Interviewer: The target is a DUF3828 domain-containing protein from Aliidiomarina: MKLRNTWAAALTVMGALLLTGCWEQKIQEPEAHERAIDYFELLYNERDIEAAAKLATEEHRQLIMRYGSVASVGRYLYNMDFDHVEVNADRQGVTLFNEQANTARVQVSLGGVSGSRRVETIRDVLMVREGGKWYLARILDGPMN

The starting antibody Fv, numbered sequentially along each chain, is: VH: QVQLQESGAEVMKPGASVKISCKATGYTFTDNSMEWVKQRPGHGLEWIGEIDPDDGETYYNEKFKGKATFTADTSSNTAYMQLSSLTSEDSAVYYCARYIGSDAYWGQGTTLTVSS VL: DIELTQSPATLSVTPGDSVSLSCRASQSISKFLHWYQQKSHESPRLLIKYADKLASGIPSRFSGSGSGTDFTLSINSVETEDFGMYFCQQLWDSPFTFGGGTKLEIK

Designer: All the structures and binding outcomes here are computed predictions, not measurements.

Interviewer: The first trial puts alanine in place of light Tyr50, isoleucine in place of light Leu91 and asparagine in place of light Phe96. How well does it bind?

Designer: Better than the start, by prediction, so it becomes the baseline. Light Ala50 still meets target His84, and light position 91 still grazes target Val113. Light Asn96 only brushes target Ser116, where phenylalanine rested against both Val113 and Ser116. These contacts don't explain the gain.

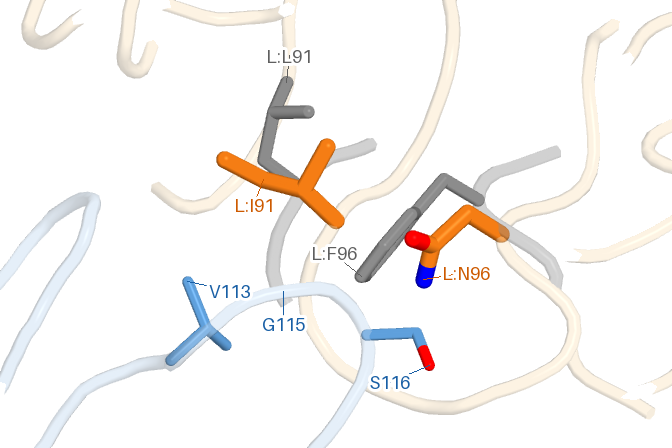
Light Asn96 and Ile91 (orange) replace phenylalanine and leucine (gray) near target Val113, Gly115 and Ser116 (blue). In every panel, a dashed line is a polar contact in that particular model; the text counts only contacts that most of the models share.

Interviewer: Would you anticipate weaker binding with phenylalanine back in place of light Asn96?

Designer: Yes, weaker binding is predicted, so asparagine stays. The ring regains target Val113, but the pose shifts, and heavy Asp54 loses its hydrogen bond to target Tyr76. Bulk here may disturb how the heavy chain sits.

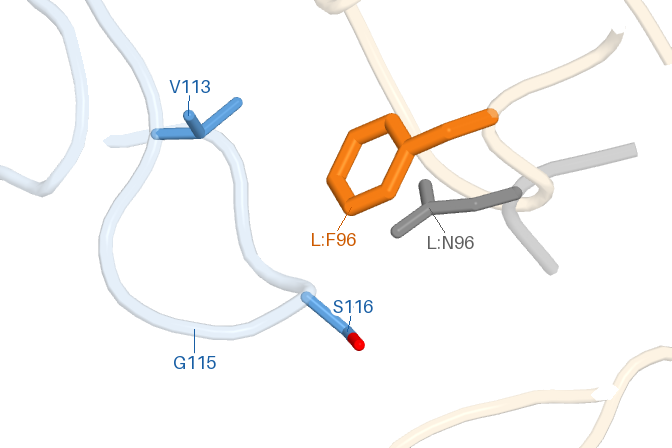
Phenylalanine in place of light Asn96, near target Val113, Gly115 and Ser116.

Interviewer: Do aspartate in place of heavy Glu50 and alanine in place of light Phe32 weaken or strengthen the association?

Designer: They are predicted to weaken it greatly, leaving no reliable pose. In the baseline, which stands, heavy Glu50 hydrogen-bonds to the backbone and side chain of target Ser116, while light Phe32 covers target His84, Glu86, Gly112 and Val113. Aspartate may fall short and alanine lacks the ring, so either could be responsible.

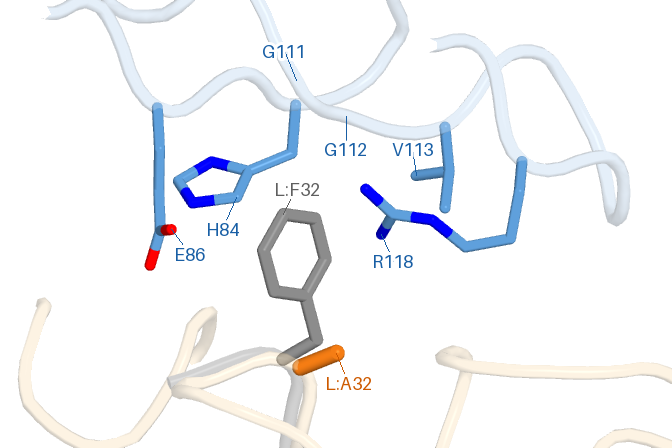
Alanine in place of light Phe32, overlaid on the earlier pose near target His84, Glu86, Gly112 and Val113.

Interviewer: What's the verdict on proline in place of heavy Thr30 with glutamate in place of heavy Asp52?

Designer: Very unfavorable: predicted binding is much weaker, the placement is uncertain, and both swaps are dropped. Heavy Thr30 only skims target Arg75, but heavy Asp52 forms a salt bridge with it. The longer acid may misalign that pairing, or proline may distort its loop.

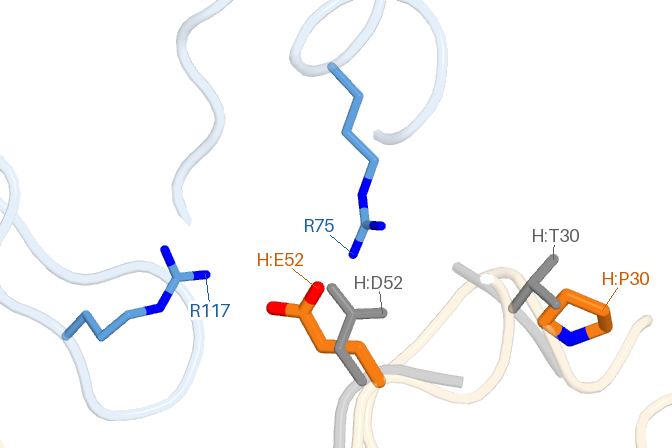
Heavy Glu52 and Pro30 replace aspartate and threonine, overlaid on the earlier pose near target Arg75 and Arg117.

Interviewer: How well does it bind with proline in place of heavy Asp31, histidine in place of heavy Tyr59 and tyrosine in place of heavy Ser102?

Designer: Far less well, the prediction says, so the baseline holds. Heavy Asp31 lies against target Ala71 and makes a backbone hydrogen bond to target Arg75. Heavy Tyr59 leans on target Arg117, and heavy Ser102 grazes target Asn45. Without a dependable new pose, the cause stays open.

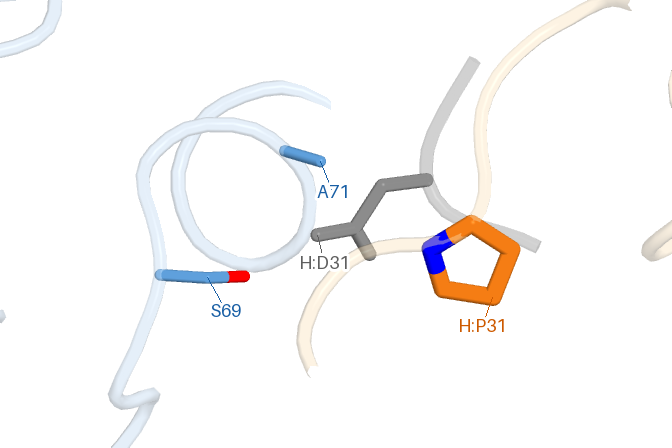
Proline in place of heavy Asp31, overlaid on the earlier pose near target Ser69 and Ala71.

Interviewer: Would you expect a loss from alanine in place of heavy Asp52 and phenylalanine in place of heavy Gly101?

Designer: Yes, a large loss is expected, with no convincing pose, and neither is kept. Alanine cannot form the salt bridge to target Arg75. Heavy Gly101 hardly reaches target Arg47, but a ring there might crowd the interface or restrict the loop.

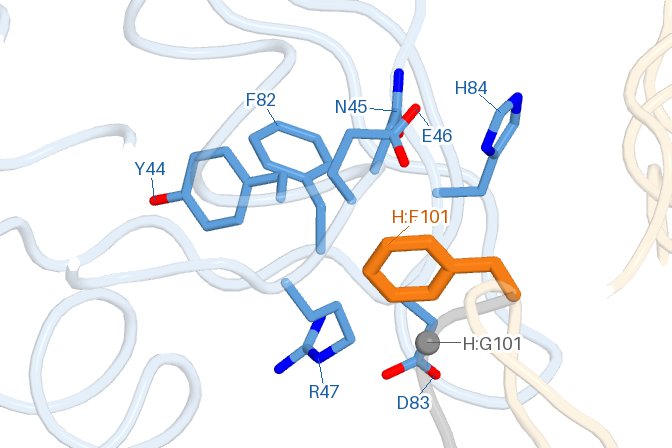
Phenylalanine in place of heavy Gly101, near target Asn45, Arg47, Asp83 and His84.

Interviewer: Do lysine in place of heavy Thr30 and histidine in place of heavy Glu50 loosen or tighten binding?

Designer: They loosen predicted binding sharply and are discarded. No trustworthy pose emerges, but lysine would bring positive charge near target Arg75, and histidine may not reproduce glutamate's hydrogen bonds to target Ser116.

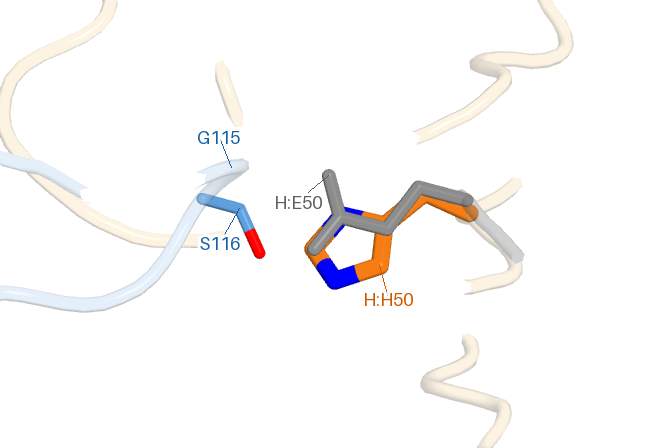
Histidine in place of heavy Glu50, overlaid on the earlier pose near target Gly115 and Ser116.

Interviewer: What's the verdict on tyrosine back in place of light Ala50?

Designer: Favorable: stronger predicted binding, and a new baseline. Both residues meet target His84, but an aromatic ring plausibly offers it more surface. Elsewhere, light Ser94 gains a backbone-to-backbone hydrogen bond with target Ser116, light Asn96 settles against that serine, and light Asp93 against target Arg118.

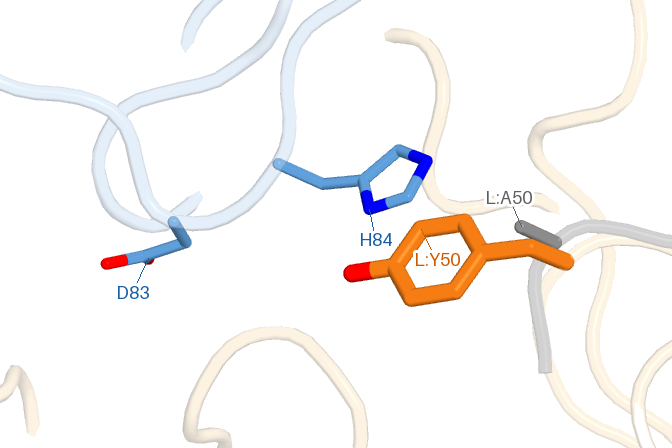
Tyrosine in place of light Ala50, near target Asp83 and His84.

Interviewer: How does it fare with glycine in place of heavy Tyr59 and glutamine in place of light Tyr50?

Designer: Much worse, by prediction, with no settled pose, so both tyrosines stay. Heavy Tyr59 lies along target Arg117 and hydrogen-bonds to it, while light Tyr50 meets target His84. Losing either ring could matter.

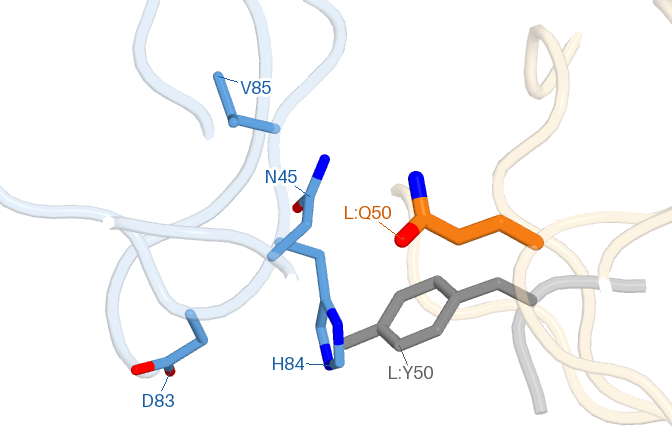
Glutamine in place of light Tyr50, near target Asn45, Asp83, His84 and Val85.

Interviewer: Would you anticipate weaker binding with asparagine in place of light Ile91 and serine in place of light Asn96?

Designer: Yes, modelled binding weakens, and the baseline stands. Light Asn91 reaches target Ser116 and hydrogen-bonds to the target's Gly115 backbone, where isoleucine only grazed Val113. However, light Ser96 scarcely meets target Ser116. Heavy Glu50 gains a salt bridge to target Arg117 but loses its close fit against target Gly115 and Ser116, and a hydrogen bond to the latter. That seems a poor exchange.

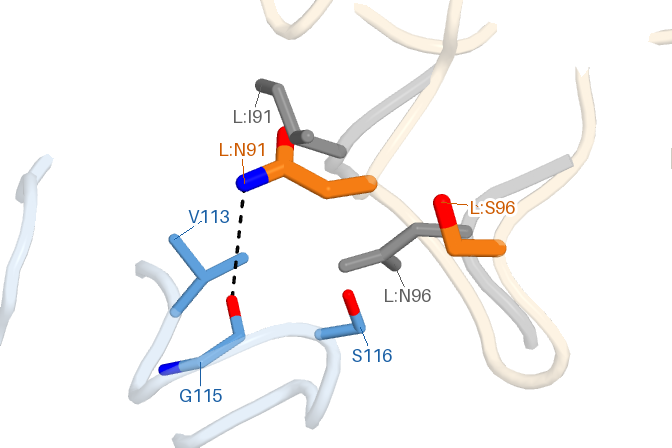
Light Asn91 and Ser96 replace isoleucine and asparagine near target Val113, Gly115 and Ser116.

Interviewer: Does tryptophan in place of heavy Tyr59 weaken or strengthen the association?

Designer: Neither, as computed, so the baseline is unchanged. Tryptophan still lies along target Arg117 but lacks the hydrogen bond, suggesting that a broad aromatic face suffices beside this arginine.

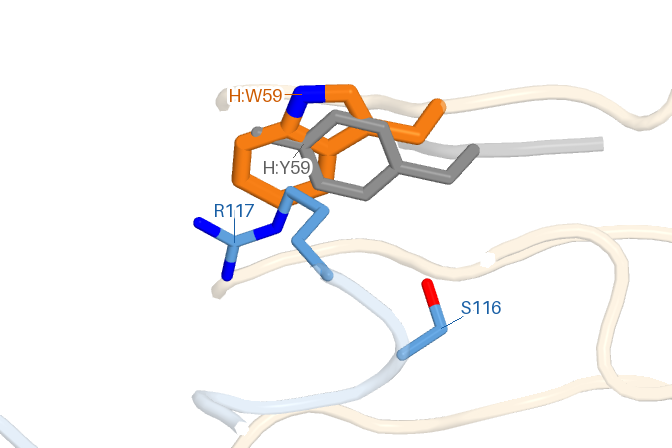
Tryptophan in place of heavy Tyr59, near target Ser116 and Arg117.

Interviewer: What's the verdict on glutamine in place of heavy Glu50, serine in place of heavy Asp52 and leucine in place of heavy Tyr59?

Designer: Far weaker predicted binding, with no credible pose, so none carries forward. The swaps remove the charge beside target Ser116, the salt bridge to target Arg75 and the ring against target Arg117. Their shares of the loss can't be separated.

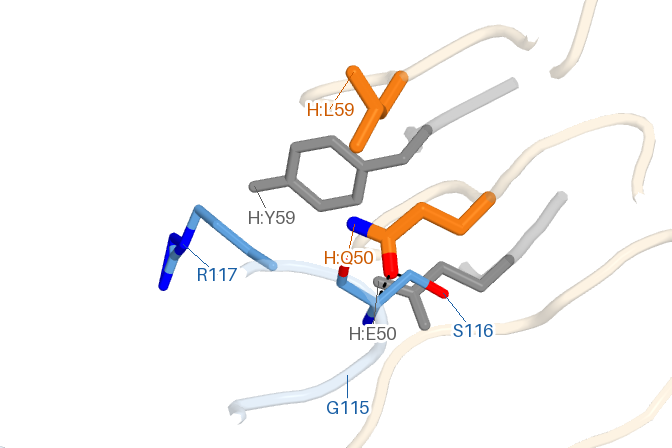
Heavy Gln50 and Leu59 replace glutamate and tyrosine near target Gly115, Ser116 and Arg117.

Interviewer: With tyrosine in place of heavy Ser33 and tryptophan in place of heavy Tyr59, how well does it bind?

Designer: Better, by prediction, and both join the baseline. Heavy Ser33 merely brushed target Gly115, whereas tyrosine rests on target Ser114 and Gly115 and hydrogen-bonds to target Ser114 and Arg117. Heavy Trp59 stays against that arginine, and heavy Ile100 gains contact with target Asp83 and Gly115, though light Asn96 eases off target Ser116. Since tryptophan alone changed little, tyrosine's longer reach probably drives the gain.

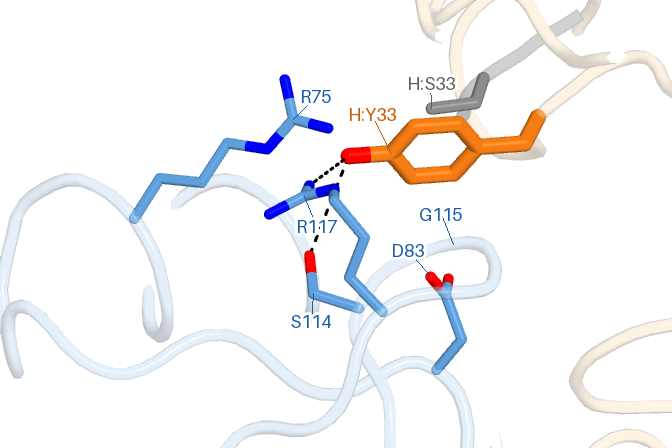
Tyrosine in place of heavy Ser33, near target Ser114, Gly115 and Arg117.

Interviewer: Would you expect threonine in place of heavy Ile100 to reduce binding?

Designer: No, comparable binding is expected, and isoleucine stays. Threonine makes no lasting contact where isoleucine met target Asp83, Gly115 and Ser116. Light Asn96 returns to target Ser116, which may compensate.

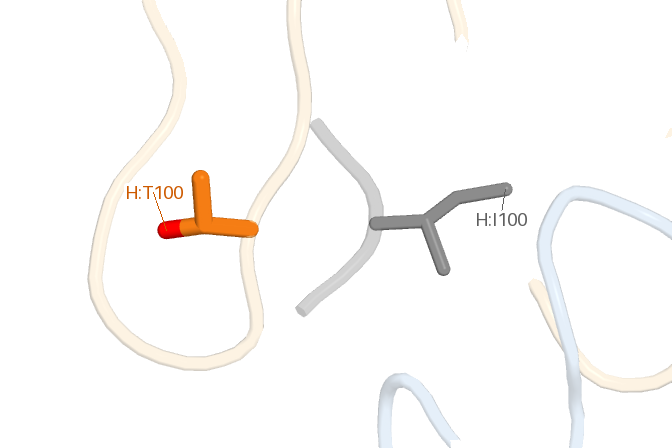
Threonine in place of heavy Ile100, with the old binder overlaid on the new pose and no target residue close enough to draw.

Interviewer: Does threonine in place of heavy Ile100, together with asparagine in place of light Asp93, weaken or strengthen binding?

Designer: It weakens predicted binding, so neither is adopted. Heavy Thr100 just grazes target Asp83. Light Asn93 only skims target Arg118, which aspartate lay against, and light Trp92 loses its backbone hydrogen bond to that arginine. Threonine alone was tolerated, so losing the negative charge beside the arginine is the likelier cause.

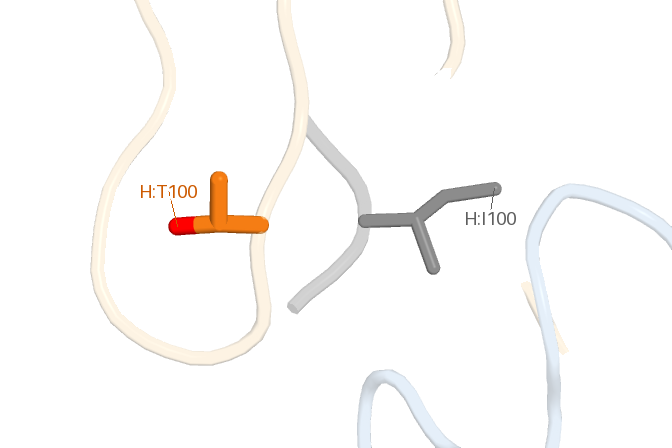
Threonine in place of heavy Ile100 in the double swap, with the old binder overlaid on the new pose and no target residue near enough to show.

Interviewer: Which design is best overall?

Designer: The one carrying heavy Tyr33 and Trp59 with light Ile91 and Asn96. It is predicted to bind far better than the start, with moderate confidence in its interface. Its sequence is: VH: QVQLQESGAEVMKPGASVKISCKATGYTFTDNYMEWVKQRPGHGLEWIGEIDPDDGETWYNEKFKGKATFTADTSSNTAYMQLSSLTSEDSAVYYCARYIGSDAYWGQGTTLTVSS VL: DIELTQSPATLSVTPGDSVSLSCRASQSISKFLHWYQQKSHESPRLLIKYADKLASGIPSRFSGSGSGTDFTLSINSVETEDFGMYFCQQIWDSPNTFGGGTKLEIK

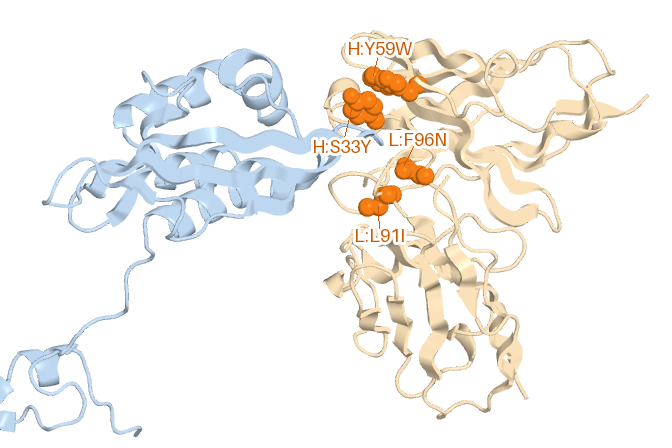
The final complex, with the target pale blue, the binder pale orange and side chains that differ from the start as orange spheres.

Interviewer: What does this target want from a binder?

Designer: The predictions favor acids and aromatic rings. The acids are heavy Asp52 and Asp54 at target Arg75, heavy Glu50 at target Ser116, and light Asp93 at target Arg118. The rings are heavy Tyr33 at target Ser114 and Gly115, tyrosine or tryptophan at heavy 59 against target Arg117, light Phe32 and Tyr50 at target His84, and light Trp92 at target Arg118. Light Ser30 and Ser94 add hydrogen bonds to target Glu86 and Ser116 respectively, while heavy 100 tolerates threonine.

They disfavor phenylalanine at light 96, alanine at light 50, and light Asn91 paired with Ser96. They also argue against changing heavy Glu50 or Asp52, or stripping the rings from light 32 and heavy 59, though that evidence comes only from combined swaps.